# Varying a nanobody against a bacterial plasmid stabilization protein

The target was a bacterial plasmid stabilization protein, or possibly one domain of it: MKYHFHEAAALEFENAVEYYEECSNGLGLEFAAEVNAAIERIALYPESWTRVSENTRRCLVNRFPFGIIYKIEKEILYIIAVADLRRRPEYWISRK

The starting nanobody, numbered sequentially along its chain, was: EVQLVESGGGLVQPGGSLRLSCAASGFFDVFYLSSWVRQAPGKGLEWIGRIFGSKLKHYNPSLKSLVTISRDNSKNTLYLQMNSLRAEDTATYYCATGKFDIFNHGYLDYWGQGTTVTVSS

Backbone model:
């Protein structure tokens, strides 16, 4: 399944990678690996994860307090947010 | 599949600056780790630095003060800015990239053809 990042989600991802790398050398890349693994789980089982709006779902990122907010349209996976779960819920809701 | 095309090489005087470009076509997202590498005539490959996505950068310590790597995601283009060029910087410069594999493998799956920089008075 092909996937695309919303511009804001790509920024969130890169900011989080940078944040974790500053915490500990190599941790940013471990975070990136877990995000990639979450996207792979979504691609294998796109309807298995918790709904968080009418057309979006959330798959948790292992080891890190993040979730991948996504939707599926025309067999394309759209990554709506790489969301820090400690932020207010649904801060991404205005994203298309 | 990613195709890479370097540009911006040429003749430059000592003390000058030059910015090389690496245009990527195909699928090239924030999961890609990209490197600049150079090869002086008759020498082996020398790693210059790498960038993950557009923000996480690492440089060869011996070149760190002379170079800056960047990526423009809107153009899928990588840049190498080089300053205070000397004759020893004469080389063919390559960009290479690959989808992230934790701690190194896969990020050099795709290579450009190279662009030649000659530093001479």
């Amino acid at each position: 399944m092909k996937y695309h990042f919303h511009e804001a989600a790509a920024l969130e991802f890169e900011n989080a990678v940078e944040y974790y790398e500053e915490c500990s050398n190599g941790l940013g890349l471990e975070f990136a690996a877990e995000v990639n693994a979450a996207i792979e789980r979504i691609a294998l089982y796109p309807e298995s994860w918790t709904r968080v709006s009418e057309n979006t779902r959330r798959c948790l990122v292992n080891r890190f307090p993040f979730g991948i907010i996504y939707k599926i349209e025309k067999e394309i996976l759209y990554i709506i947010a790489v969301a820090d779960l400690r932020r207010r819920p649904e801060y991404w809701i205005s994203r298309k | 599949e990613v195709q890479l095309v370097e540009s911006g090489g040429g003749l430059v005087q000592p003390g000058g600056s030059l910015r090389l470009s690496c245009a990527a076509s195909g699928f090239f997202d924030v999961f890609y780790l990209s490197s600049w590498v150079r090869q002086a005539p008759g020498k082996g490959l020398e790693w210059i630095g790498r960038i993950f996505g557009s923000k996480l950068k690492h440089y060869n310590p011996s070149l760190k003060s002379l170079v800056t790597i960047s990526r423009d995601n809107s153009k899928n283009t990588l840049y190498l800015q080089m300053n205070s060029l000397r004759a020893e910087d004469t080389a063919t410069y390559y960009c290479a990239t690959g989808k992230f594999d934790i701690f190194n493998h896969g990020y050099l799956d795709y290579w450009g053809q190279g662009t030649t920089v000659t530093v001479s008075s």

All structures and changes in binding described here were predicted by computation, and none was measured.

## The CDR loops and the target's helical face

The first candidate combined G53F in the binder's CDR2 with K99Y in CDR3. G53 had only grazed target E14, while K99 had hydrogen-bonded to target Y3. The pair ranked lower than the starting design, which remained the parent, the best design so far. No reliable pose emerged to show which substitution was responsible.

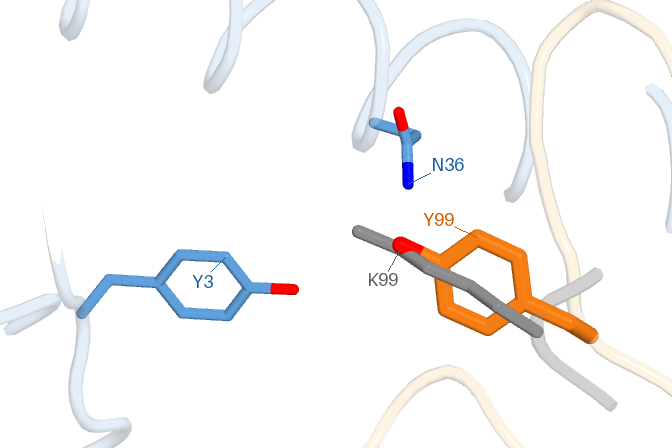
K99Y is shown near target Y3 and N36, with the old side chain gray, the new one orange and target residues blue. Here and below, any dashes link polar atoms that lie close in one sampled model; the text follows the consensus of the predictions, so the two can differ.

L56H replaced a CDR2 leucine that lay against target V17, E21 and L29. Predicted affinity decreased. The complex could not be modelled with confidence, though a polar histidine may have been a poor match for the nonpolar valine and leucine.

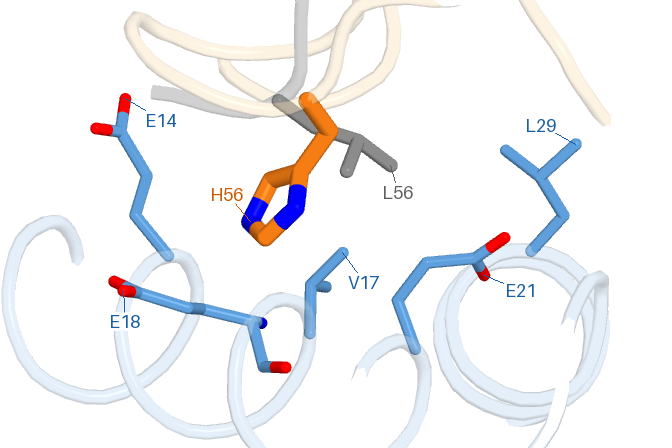
L56H is shown with target E14, V17, E18, E21 and L29.

Next came F31I with K55Y. In CDR1, F31 had nestled among target Y3, F5, F13, V35, N36 and I39, while K55 in CDR2 had touched target E14 and hydrogen-bonded to N15. The calculation disfavored this candidate. Its pose was uncertain, and the two effects could not be separated.

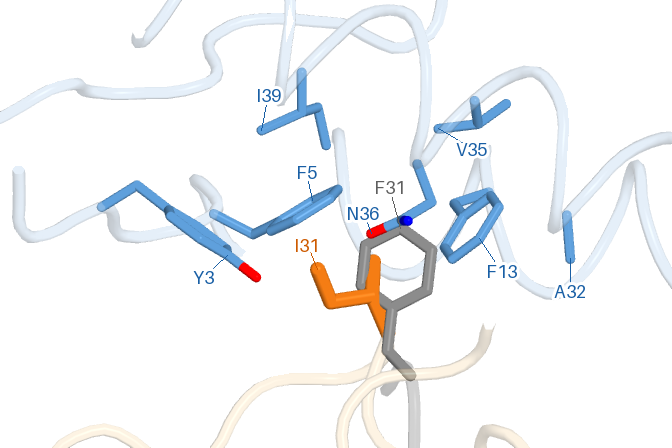
F31I is shown amid target Y3, F5, F13, V35, N36 and I39.

F100V shrank a CDR3 side chain that rested on target A33. This candidate scored far above the parent and took its place. V100 kept the A33 contact and added a backbone hydrogen bond to target N36, although binder V30 and K55 stopped packing against E14. The smaller side chain probably let the loop's backbone approach the helix.

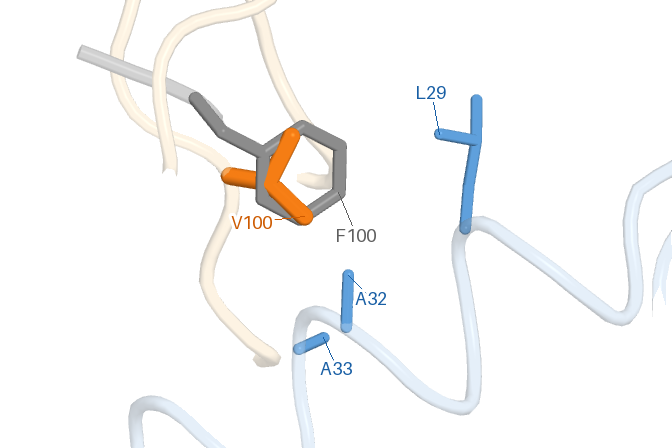
F100V is shown beside target L29, A32 and A33.

F52L and L56N were made together in CDR2. In the new parent, F52 covered target F13, V17, L29 and A32, and L56 leaned on E21. The result was inferior by the score. L52 reached only V17, while N56 touched V17 and hydrogen-bonded to E18. Binder R50 and H105 gained contacts with target L29 and E30, respectively. Reduced nonpolar coverage may have outweighed these gains, but neither substitution was tested alone.

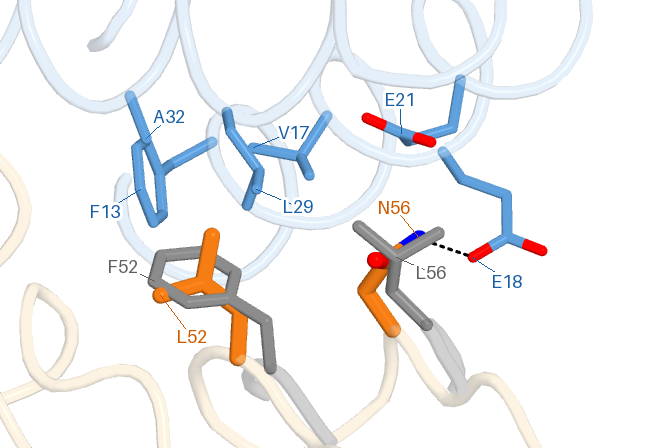
F52L and L56N are shown with target F13, V17, E18, E21, L29 and A32.

## CDR3 beside target A33 and N36

D101T altered a CDR3 aspartate that made only glancing contact with target A33 and N36. Predicted affinity increased, and the substitution was carried forward alongside F100V. Threonine touched the same residues just as lightly, so the contacts did not explain the gain. Removing a charge from the edge of the interface may have lowered the cost of shedding water.

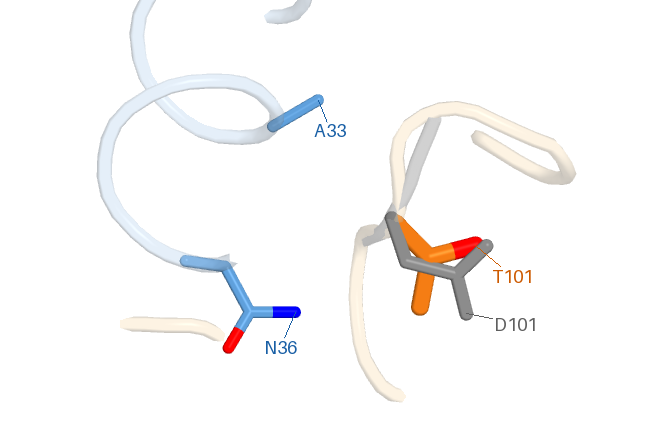
D101T is shown next to target A33 and N36.

T101W then put a large indole in place of that threonine, which skimmed target A33 and N36. It ranked far lower. W101 pressed against N36, and binder F31 and V100 picked up target A10 and L29, respectively. However, binder V30 lost F5 and F13, and F31 lost Y3. The added bulk seemed to shift CDR1 away from the target's aromatic residues.

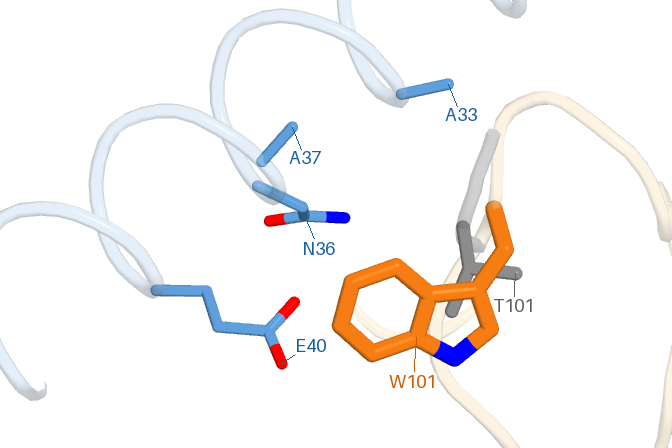
T101W is shown with target A33, N36, A37 and E40.

## The target's aromatic patch and acidic rim

V30Y enlarged a CDR1 residue that sat against target F5 and F13. Predicted affinity was essentially unchanged, and the parent was kept. Tyrosine retained both contacts and reached target A10, while binder K55 lost its contact with target E18. The site apparently had room for a ring without rewarding it.

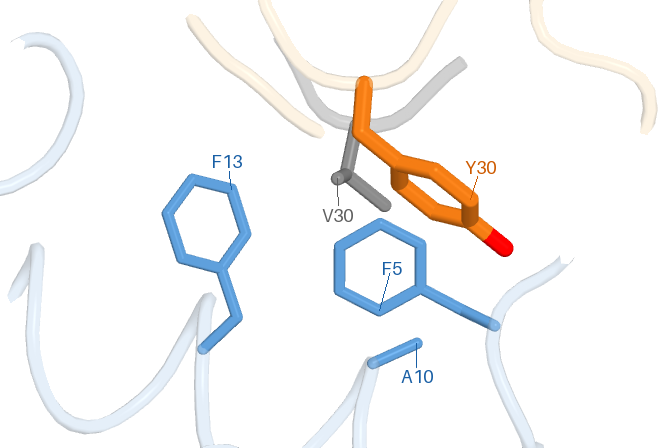
V30Y is shown against target F5, A10 and F13.

Another candidate paired G53S, at the glycine that brushed target E14, with I102Y, at a CDR3 isoleucine lying on A33 and E34. It was strongly disfavored by the calculation. S53 met E14, Y102 held only E34, and binder H105 gained A33. Binder L56 lost L29, and the V100 backbone bond to N36 disappeared. Either larger side chain could have displaced the loops.

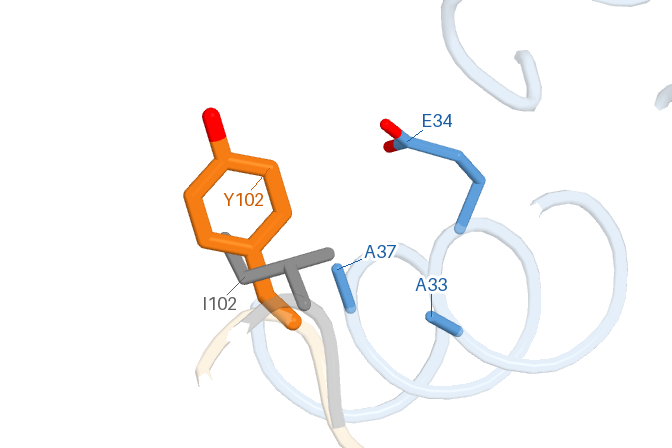
I102Y is shown near target A33, E34 and A37.

D29I was combined with G53Y. D29 in CDR1 had both packed against and hydrogen-bonded to target Y3, whereas G53 scarcely met E14. The candidate scored far below the parent and gave no trustworthy pose. An isoleucine side chain cannot hydrogen-bond, and tyrosine may have crowded CDR2, but the cause remained unresolved.

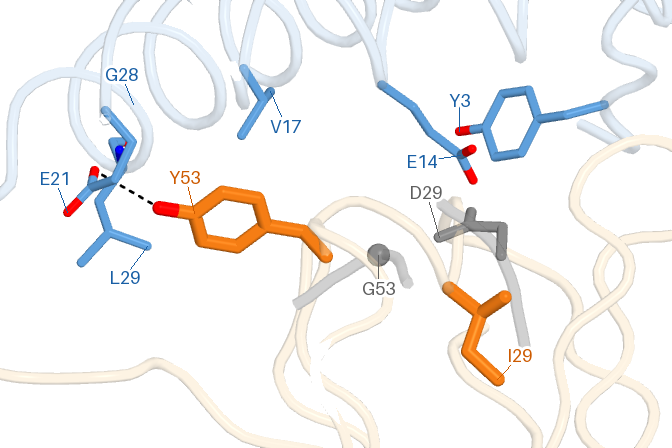
G53Y and D29I are shown with target Y3, E14, V17, E21, G28 and L29.

K55R kept the positive charge of a CDR2 lysine that rested on target E18. It ranked about level with the parent and was not adopted. Arginine formed salt bridges with E14 and E18 and a hydrogen bond to N15. Binder H58 gained contact with E21, while L56 lost L29. Salt bridges must compete with water, which may explain why these brought no net benefit.

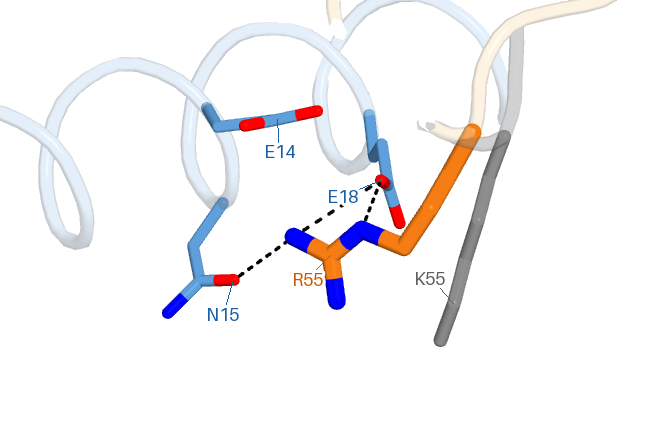
K55R is shown facing target E14, N15 and E18.

## Around target Y3 and E14

K99P removed the CDR3 lysine that hydrogen-bonded to target Y3. Predicted affinity decreased sharply. Proline found no stable partner on the target, binder V30 lost F5 and F13, and F31 lost Y3. New contacts from binder F31 to A10 and from V100 to L29 did not compensate. The lysine may have helped hold Y3 and CDR1 together.

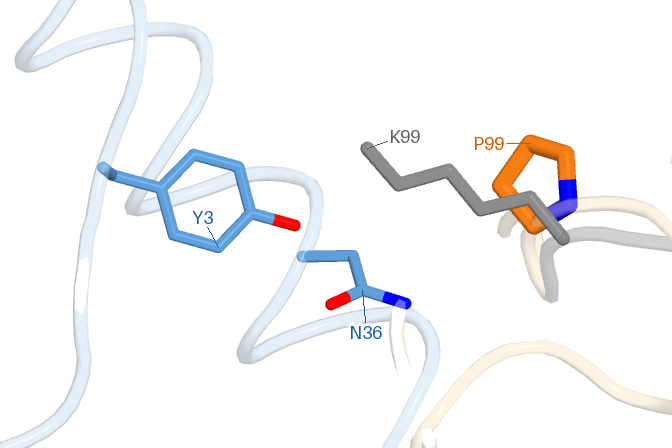
K99P is shown beside target Y3 and N36.

F31I was then tested alone, replacing the ring surrounded by target Y3, F5, F13, V35, N36 and I39. It proved far inferior by the score. Isoleucine kept only F13 and N36, although binder D29 gained target F5. A shorter, branched side chain probably could not fill this largely nonpolar pocket between strand and helices.

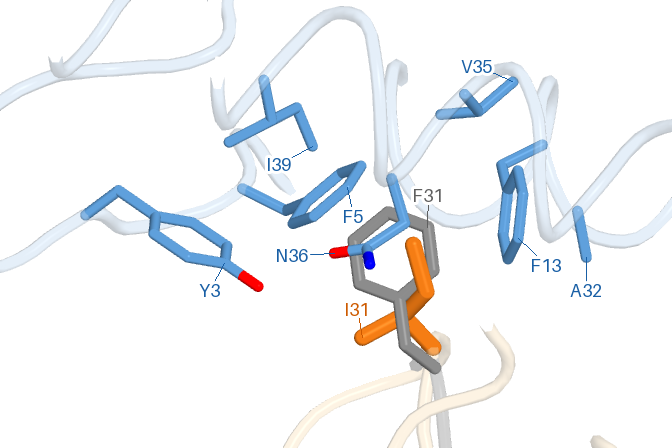
F31I is shown with target Y3, F5, F13, V35, N36 and I39.

K99T offered a short polar side chain in place of the lysine bonded to target Y3. The candidate ranked far lower. Threonine contacted target N36 and made no bond to Y3, suggesting that a hydrogen-bonding group was of little use here without lysine's reach or charge.

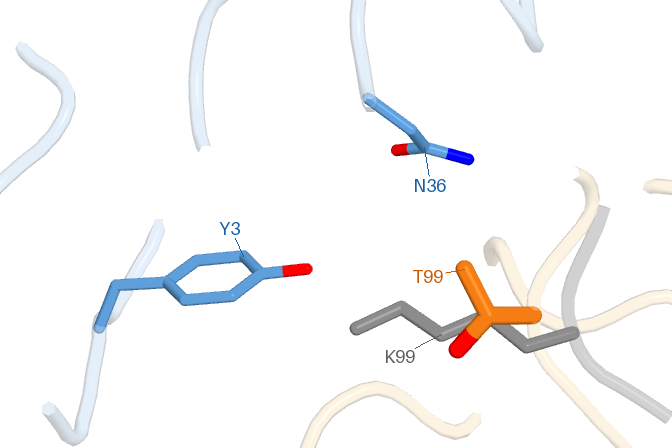
K99T is shown near target Y3 and N36.

G53R introduced a positive charge where glycine had lightly touched target E14. The calculation heavily disfavored it. Arginine formed a salt bridge with E14, and binder R50 formed another with E21, while binder L33 reached L29 and L56 reached E18. Yet binder F52 lost F13 and A32, and K55 lost E18. Every candidate with a side chain at position 53 had scored below its parent, so CDR2 probably depended on glycine's small size or backbone freedom.

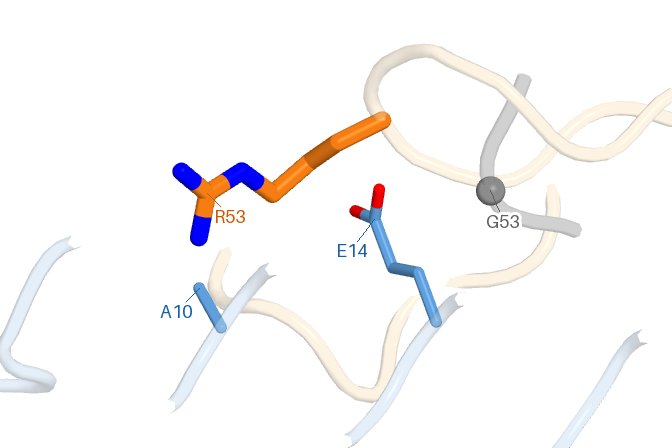
G53R is shown next to target A10 and E14.

V30G and K99I together replaced the valine lying on target F5 and F13 and the lysine bonded to Y3. A large decrease in predicted affinity followed. G30 merely grazed Y3, and I99 settled against N36. Binder D29 switched its hydrogen bond from Y3 to target H4, F31 exchanged Y3 and V35 for A10, and K55 gained a salt bridge with E18. Losing K99 might have been enough, given the single substitutions there, so the share due to V30G was unknown.

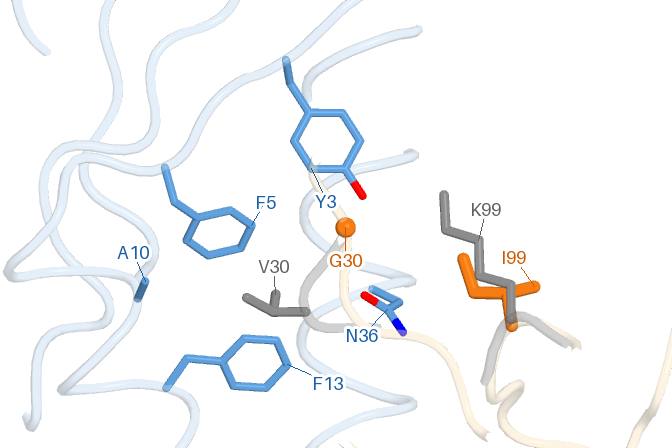
V30G and K99I are shown with target Y3, F5, A10, F13 and N36.

## Nonpolar contacts along the helices

V30I was paired with F52L. The binder's valine had touched target F5 and F13, and its phenylalanine had spanned F13, V17, L29 and A32. This candidate was superior by the score and became the parent. I30 kept F5 and F13 and added E14, while L52 touched only L29. Binder L33 also reached L29, and K55 gained packing and a backbone hydrogen bond with E14. The loops may have settled more closely around E14, but neither substitution could be credited alone, and F52L had earlier ranked lower when paired with L56N.

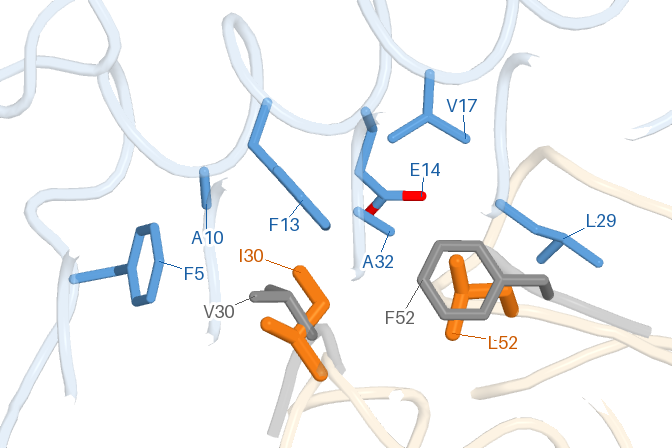
F52L and V30I are shown among target F5, F13, E14, V17, L29 and A32.

I102V trimmed one carbon from the CDR3 residue resting on target A33 and E34. It scored about the same as the parent, which was retained. Valine preserved both contacts, although binder framework residue N73 lost a hydrogen bond to target E14. The extra carbon of isoleucine appeared to matter little.

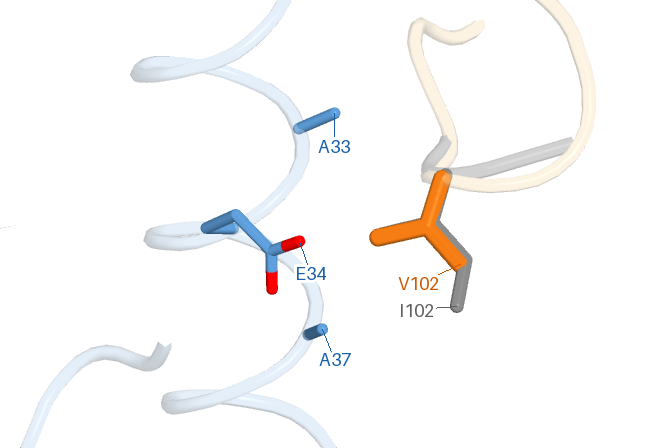
I102V is shown beside target A33, E34 and A37.

## The interface as a whole

The best design carried V30I, F52L, F100V and D101T, and it ranked far higher than the start: EVQLVESGGGLVQPGGSLRLSCAASGFFDIFYLSSWVRQAPGKGLEWIGRILGSKLKHYNPSLKSLVTISRDNSKNTLYLQMNSLRAEDTATYYCATGKVTIFNHGYLDYWGQGTTVTVSS

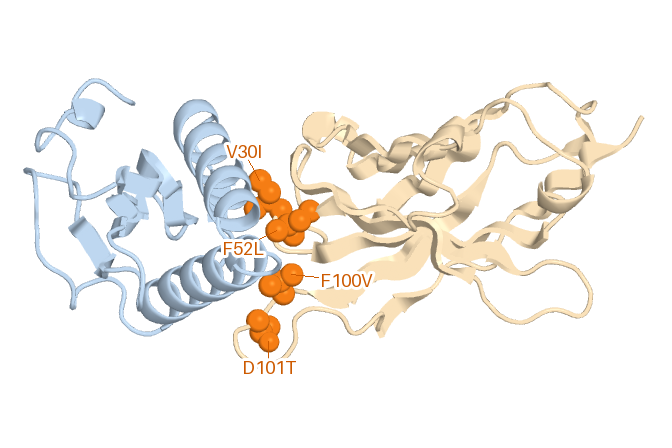
The whole final complex is shown with the target pale blue, the binder pale orange and the side chains that differ from the start as orange spheres.

The predictions favored a binder with an aromatic F31 in the pocket lined by target Y3, F5, F13, V35 and I39, and a nonpolar neighbor such as I30. Binder D29 hydrogen-bonded to Y3. Lysine was preferred at position 99 over every replacement tried, although its own bond to Y3 was not among the final contacts.

Along the helices, the calculation favored glycine at binder position 53 and leucine at 56, with leucine accepted at 52 alongside I30. Binder S54 and K55 supplied hydrogen bonds around target E14 and N15, and arginine served about equally at 55. Near target A33 and N36, compact side chains were preferred: valine at 100, threonine at 101, and isoleucine or valine at 102.

The predictions argued against shrinking F31, replacing K99, adding a side chain at 53, making 56 polar, or placing large rings at 100 or 101. New salt bridges brought no predicted gain when existing nonpolar contacts were lost along with them.